# Substitutions in a minibinder against a phage tail assembly chaperone

The target was a phage tail assembly chaperone from unclassified Roseateles, or possibly one domain of it.

Target sequence: MNKDQAPPIAFILGAALMNFTWTVNVPVPGQDQYQFAKLPLEFVQVDQAQLDKFRGIGLAEGEALPSDADIVRRVVVGWPDLKNAAGEPVPFSPEALEQLMLAPIVRSAIVATYMAAMSGGAARKNG

Starting minibinder: SGYLEAFRNEFAGEPEERLTPEQREKLNAFYEKLKELTEKNPDRSGFYAFEYYAFLGYLISQN

Structure prediction before any mutation:
Amino acid sequence: MNKDQAPPIAFILGAALMNFTWTVNVPVPGQDQYQFAKLPLEFVQVDQAQLDKFRGIGLAEGEALPSDADIVRRVVVGWPDLKNAAGEPVPFSPEALEQLMLAPIVRSAIVATYMAAMSGGAARKNG
Amino acid sequence: SGYLEAFRNEFAGEPEERLTPEQREKLNAFYEKLKELTEKNPDRSGFYAFEYYAFLGYLISQN
């Protein structure tokens, strides 16, 4: 009998790359060890030229090396489930994204996660 | 300290234990460079944590 569970996604030449949702693990201090807060974010996929620029390759004359915050602003486009301290949903907006990034550890975790996802993410899946 | 250290600590058991002593020496030397880069440019600490991840993956792939 047919046991199809999910059809594969067909690759379509010339189509825009699909956005994806990936969970960022943000380290927070715990008792005698780091603990992690889960932060699911929606990302856009950028092309290789843009990834190279994140690495400092192919920058235009006078163009500054991107910071973690610059990368976050470029690639984060939403979140499915973010709540404030009162437990209330926080809708995505550029202003809310800037508030999220006030903690440097948060923007660092986002960048490391995004870059690893764009490179195939193999090391963590094997662990 | 900071994000780079927190990030590496997730790998201290696995997969870093898969490295040979020679590979671990290379990883430690590279990590010291990443710490220096992070001190000079703290606004890129997330990117430097990714570079640690990528180099660790490269070393393991040579096994």

All structures and binding effects here were predicted, and none were measured.

## Y53V

In the prediction, Y53V made the binder less sticky toward the target than the starting design, which remained the template (the best design so far). Tyr53, in the binder's third helix, had lain against target Ala116, Ala123 and Arg124. Valine reached only Ala122 and Ala123, so it was probably too short to cover the same surface.

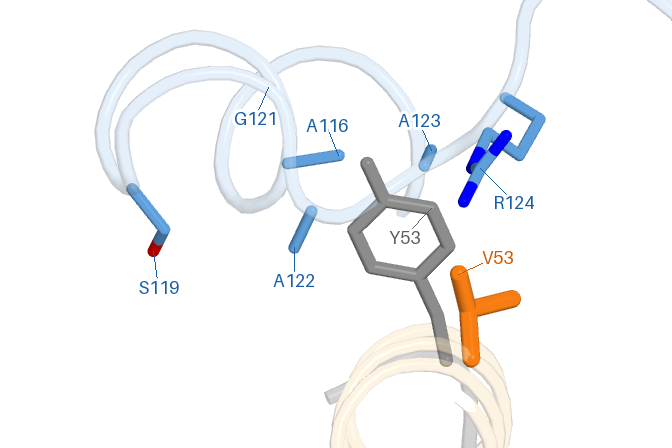
Y53V near target Ala116, Ala123 and Arg124, with the old side chain gray, the new one orange and target residues blue. Only one of the repeated predictions is pictured each time, with dashes for its possible hydrogen bonds; only those that persist from model to model count as bonds in the text.

## F50N

With F50N, predicted binding was far down against the template. Phe50, also in the third helix, had covered target Met115, Ala116 and Ser119. Asparagine touched Ala112, Met115 and Ala116 and hydrogen-bonded to the Ala116 backbone, but that apparently could not replace a broad ring on this mostly nonpolar stretch of helix.

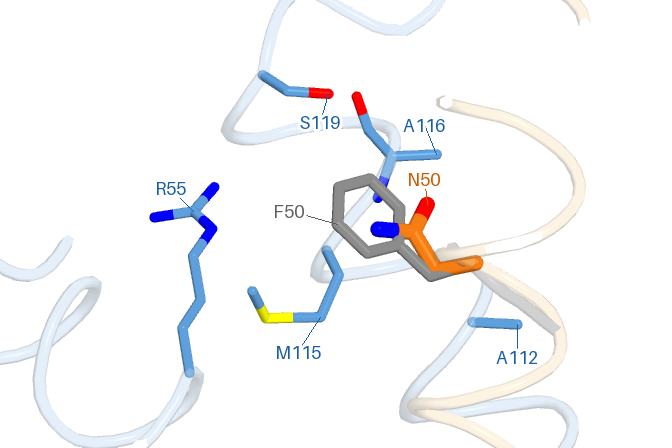
F50N beside target Met115, Ala116 and Ser119.

## E10D/F11Y

The E10D/F11Y variant seemed, by computation, to bind about as strongly as the template, and was not kept. In the first helix, Glu10 had touched target Phe36 and formed a salt bridge with Arg124, which Phe11 also contacted. Both replacements rested against target Lys125 instead, suggesting that the Arg124 contacts were replaceable.

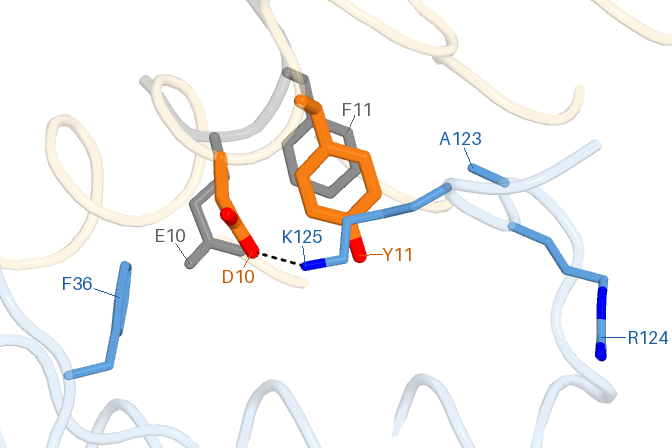
E10D/F11Y with target Phe36, Arg124 and Lys125.

## F11M/S45T

The model suggested that F11M/S45T enhanced recognition of the target, and this became the template. Met11 had no stable partner in place of target Arg124. At the start of the third helix, Thr45 kept serine's backbone hydrogen bond to target Asp68 but lost the bond to Ser108, which the backbone of binder Gly46 now engaged. These contacts did not clearly explain the gain, and neither substitution was tested alone.

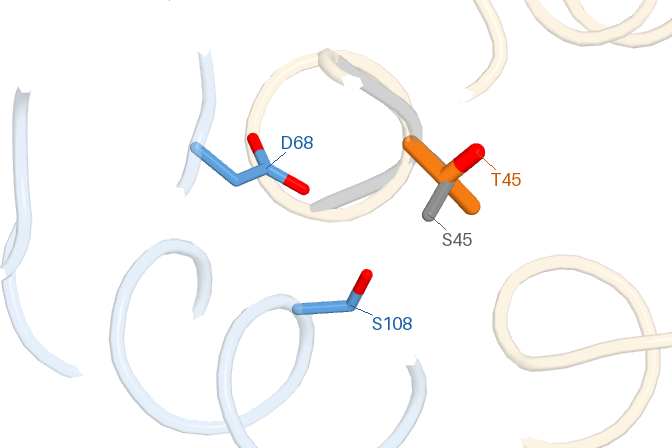
S45T beside target Asp68 and Ser108.

## Y3Q/D43E/R44T

Once Y3Q/D43E/R44T was in place, the binder was predicted to hold the target far more loosely, with no reliable docking arrangement. In the template, first-helix Tyr3 had nestled among target Pro27, Ile105, Ser108, Ala109 and Ala112. In the binder's loop, Asp43 had made a backbone-to-backbone hydrogen bond with target Asp68, while Arg44 bonded to the backbones of Phe54 and Pro66 and touched Leu65. Disturbing both regions together left the cause unresolved.

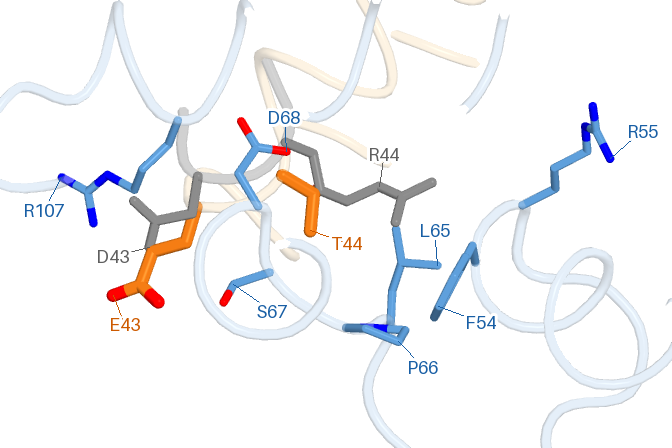
R44T and D43E near target Phe54, Pro66 and Asp68.

## R44E/F50A

As modelled, R44E/F50A rendered the binder far less sticky, and its placement became uncertain. Glutamate could not donate arginine's side-chain hydrogen bonds to the target backbone, and alanine lacked the ring that had covered target Met115 and Ala116. Either loss could have contributed.

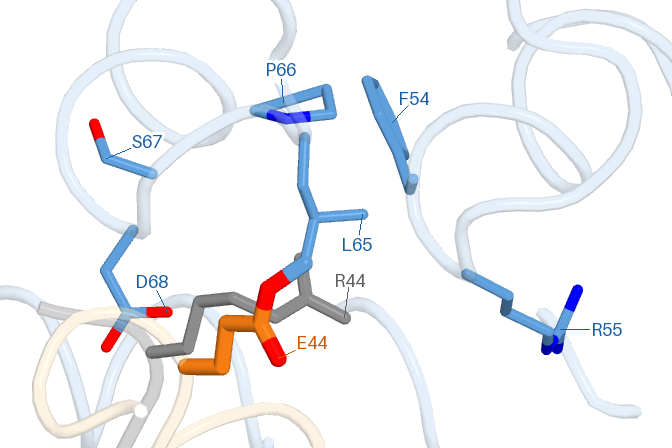
R44E near target Phe54, Leu65 and Pro66.

## F50L

F50L sent predicted binding far below the template's, and no trustworthy complex emerged. Leucine preserved the hydrophobic character of Phe50, so greasiness alone was evidently insufficient. The reach and flat face of the ring probably fitted target Met115, Ala116 and Ser119 better.

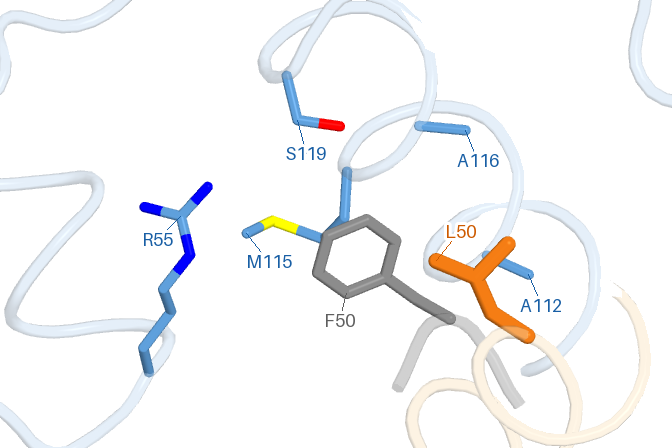
F50L beside target Met115, Ala116 and Ser119.

## F47A/F50W/Y53F

It appeared from the prediction that F47A/F50W/Y53F bound about as strongly as the template, which stayed in place. Ala47, in the third helix, kept its backbone bond to target Asp68 but lost phenylalanine's contacts with Arg55 and Met115. Phe53 only grazed target Ala123, giving up tyrosine's contacts in this template with Ala116, Lys125 and the Ala122 backbone.

Meanwhile, Trp50 retained the old ring's partners, reached target Arg55 and hydrogen-bonded to the Met115 backbone. Binder Glu51 also gained a salt bridge with Arg55. Gains and losses may have cancelled.

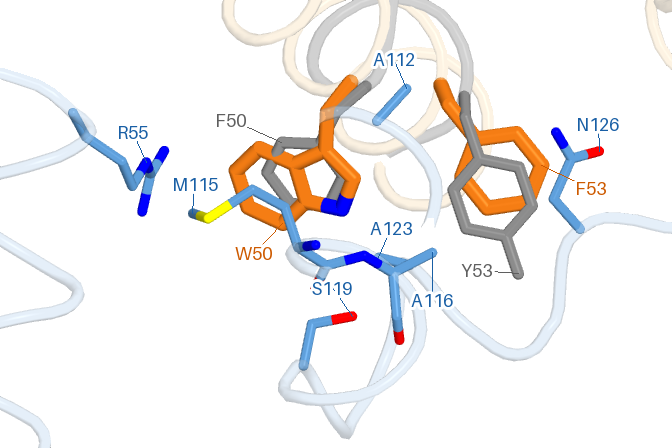
F50W and Y53F with target Arg55, Met115, Ala116 and Ala123.

## D43R/R44V

According to the model, D43R/R44V severely hindered recognition and left the binder without a dependable position. Valine could not reproduce the hydrogen bonds from Arg44 to the target backbone. Moving the arginine to position 43 did not compensate, and may have put unwelcome positive charge near target Arg107.

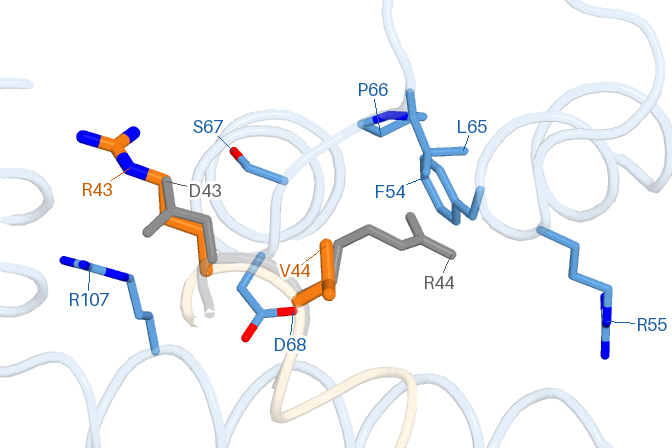
R44V and D43R laid onto the earlier design's pose, near target Phe54, Pro66, Asp68 and Arg107.

## A6V/F50L

With A6V/F50L installed, the binder was expected to bind far more loosely. Val6, in the first helix, touched target Pro27 and Tyr34 just as alanine had. Leu50 kept target Met115 and Ala116 but missed Ser119, while binder Phe47 lost its bond to Asp68 and Tyr53 left Ala116. Given the result for F50L alone, leucine was the likely cause.

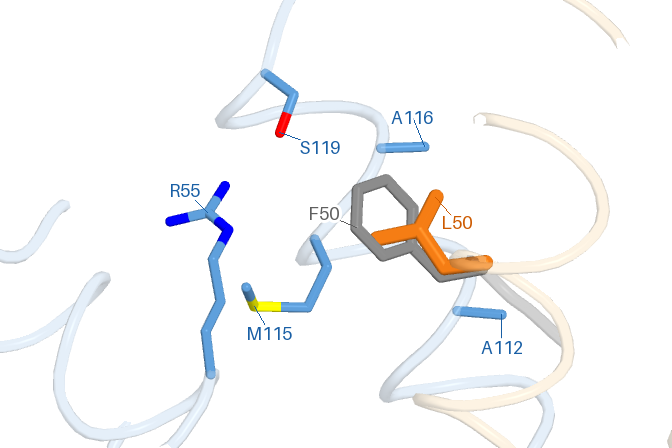
F50L with target Met115, Ala116 and Ser119.

## A6I

In the computed complex, A6I made the binder stickier, and it was carried forward. Isoleucine had the same partners as alanine, Pro27 and Tyr34 on the target's strands, but its larger nonpolar side chain presumably fitted against those rings more fully. Binder Met11 also gained contact with target Phe36, and binder Phe47 with target Phe54.

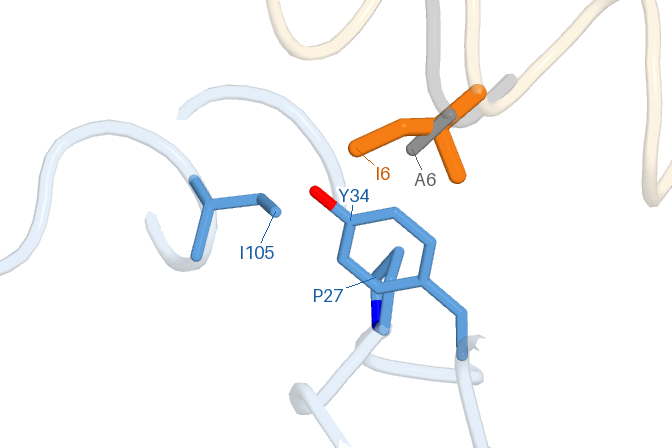
A6I beside target Pro27 and Tyr34.

## R44K

For R44K, predicted binding was down relative to the template. Lysine kept the charge and the contact with target Leu65, but lost Pro66 and the hydrogen bond to the Phe54 backbone. Although binder Asp43 picked up target Ser67, Gly46 lost its bond to Ser108, and Phe47 left Phe54 and Met115. Arginine's forked guanidinium group probably held this region together in a way that a single amine could not.

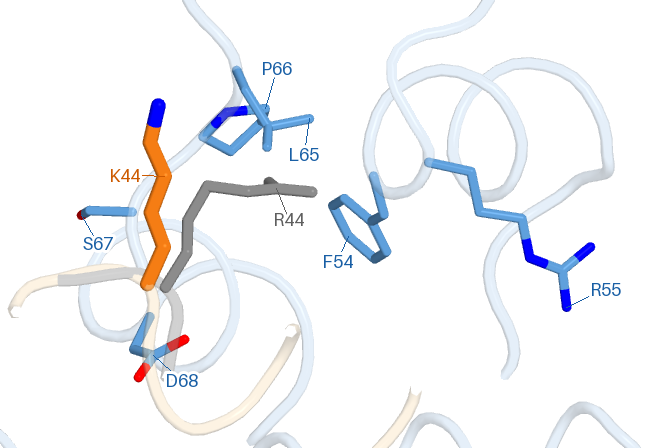
R44K near target Phe54, Leu65 and Pro66.

## F47L/Y53L/Q62R

The F47L/Y53L/Q62R variant seemed to bind more strongly in the model, and it became the template. Leu47 preserved phenylalanine's contacts with target Phe54, Arg55 and Met115, along with the backbone bond to Asp68. Leu53 touched target Ala123 rather than Ala116, and position 62, late in the third helix, had no lasting target contact before or after.

Binder Phe50 now reached target Arg55 and Glu51 formed a salt bridge with it, while Glu10 left Phe36. Closer engagement of Arg55 may have helped, but no single substitution could be credited.

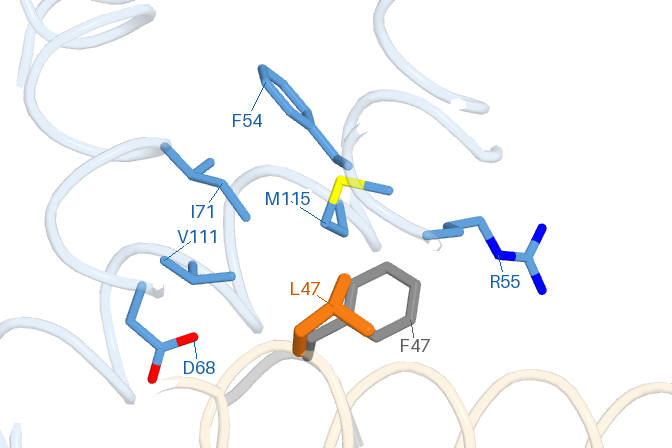
F47L among target Phe54, Arg55, Asp68 and Met115.

## E51L

The model indicated that E51L hindered recognition. Glu51, in the third helix, had paired with target Arg55, whereas leucine found no consistent partner. Binder Glu10 also replaced Met11 against target Phe36, but losing the salt bridge was the simplest explanation.

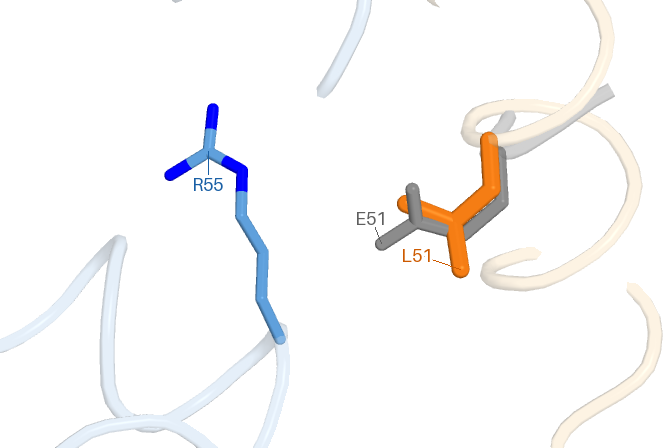
E51L beside target Arg55.

## Y3W/E10F

Once Y3W/E10F was introduced, the binder was predicted to bind more loosely. Trp3 kept only target Ile105 from tyrosine's pocket, and binder Phe7 took up contacts with Pro27, Ile105 and Ser108. Phe10 traded target Tyr34 for Pro27 and Phe36, which Met11 no longer touched. The bulkier residues may have disturbed the seating of the first helix.

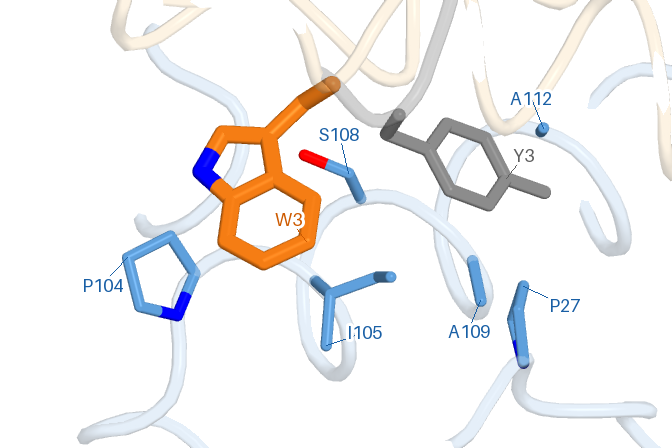
Y3W near target Pro27, Ile105, Ser108 and Ala112.

## I6W/E10Q/E51L

In the prediction, I6W/E10Q/E51L left the binder less sticky. Trp6 added target Phe36 to Pro27 and Tyr34, and Gln10 shifted from Tyr34 to Phe36, which Met11 lost. Leu51 again gave up the Arg55 salt bridge, while binder Arg44 stopped resting on target Pro66 and Gly46 lost its bond to Ser108. Since E51L was unfavorable alone, the effect of the other substitutions was unclear.

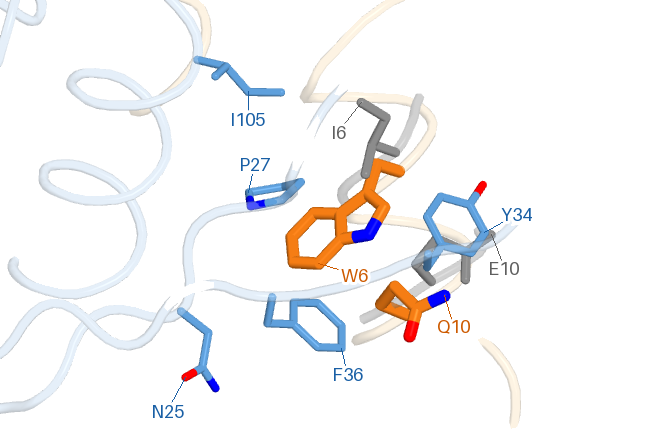
I6W and E10Q with target Pro27, Tyr34 and Phe36.

## F50Y/E51R

F50Y/E51R brought predicted binding down against the template. Tyr50 kept the packing on target Met115, Ala116 and Ser119 and hydrogen-bonded to Arg55 and Ser119. Arg51 bonded to the Arg55 backbone, but put like charges where the salt bridge had been. Binder Leu47 also exchanged target Arg55 for Ile71, and Arg44 lost its bond to Phe54. The charge reversal was a plausible cause, though it was not isolated.

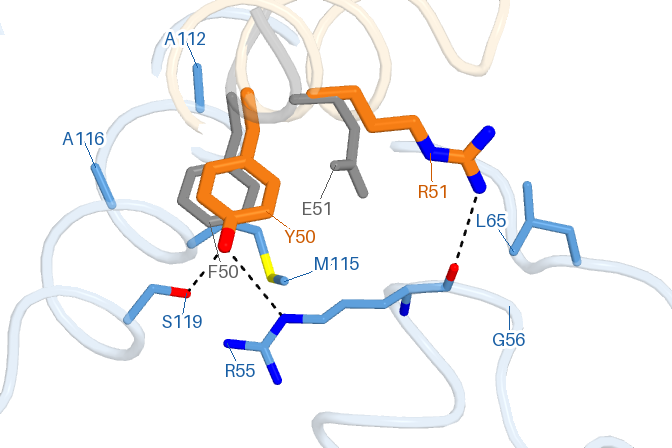
F50Y/E51R with target Arg55, Met115 and Ser119.

## Y3N/F50E

The Y3N/F50E variant appeared to bind about as strongly as the template in a shifted predicted pose, and was not retained. Asn3 kept only target Ile105, while binder Ile6 gained Ile105 and Phe7 gained Pro27 and Ile105. Glu50 lay against target Ala112, Met115 and Ala116 and formed salt bridges with Arg55 and Arg124. Those charge pairs may have offset the missing ring, although the shift made comparison difficult.

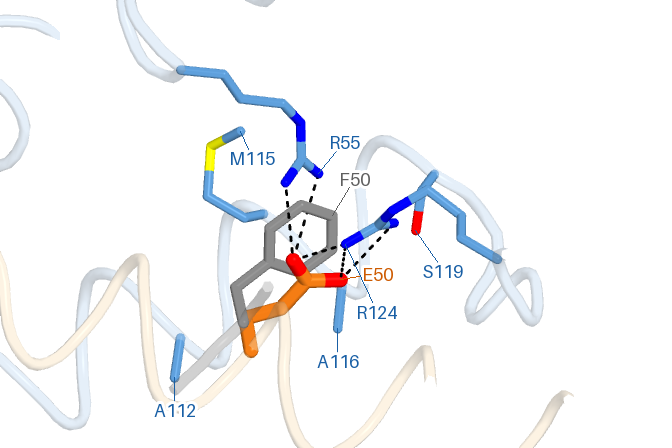
F50E with target Arg55, Met115, Ala116 and Arg124.

## The best design and what the target favored

The best design combined A6I, F11M, S45T, F47L, Y53L and Q62R. It was predicted to bind far better than the starting minibinder, with a confidently modelled interface.

Final sequence: SGYLEIFRNEMAGEPEERLTPEQREKLNAFYEKLKELTEKNPDRTGLYAFEYLAFLGYLISRN

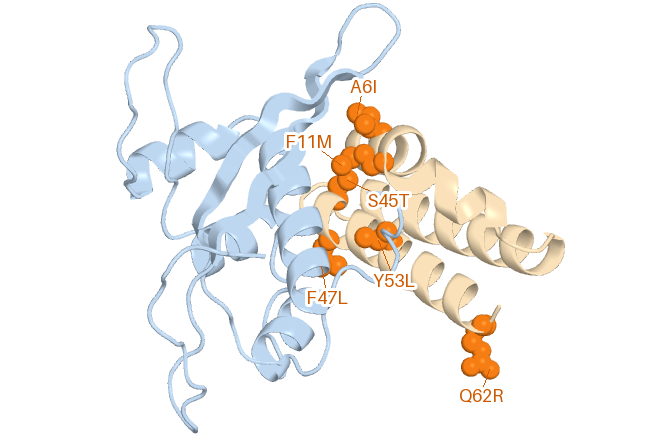
The whole final complex, with the target pale blue, the binder pale orange and side chains that differ from the start as orange spheres.

The predictions favored arginine at binder position 44, hydrogen-bonding to the backbones of target Phe54 and Pro66. Even lysine fell short. Beside it, the backbones of binder residues 43 and 45 to 47 gripped target Asp68, and Asp43 formed a salt bridge with Arg107.

In the third helix, the predictions favored phenylalanine at position 50 over target Met115, Ala116 and Ser119, and glutamate at 51 opposite Arg55. Tryptophan or glutamate at 50 broke even only alongside other substitutions. Leucine suited positions 47 and 53 when introduced together with Q62R.

In the first helix, isoleucine was preferred to alanine at position 6, against target Pro27 and Tyr34. Tyr3 filled the pocket around target Ile105 more completely than tryptophan or asparagine did, though it was never changed alone. Positions 10 and 11 looked more tolerant.

The substitutions to avoid, going by the predictions, were replacing Arg44, putting leucine or asparagine at 50, shortening 53 to valine and removing the negative charge at 51.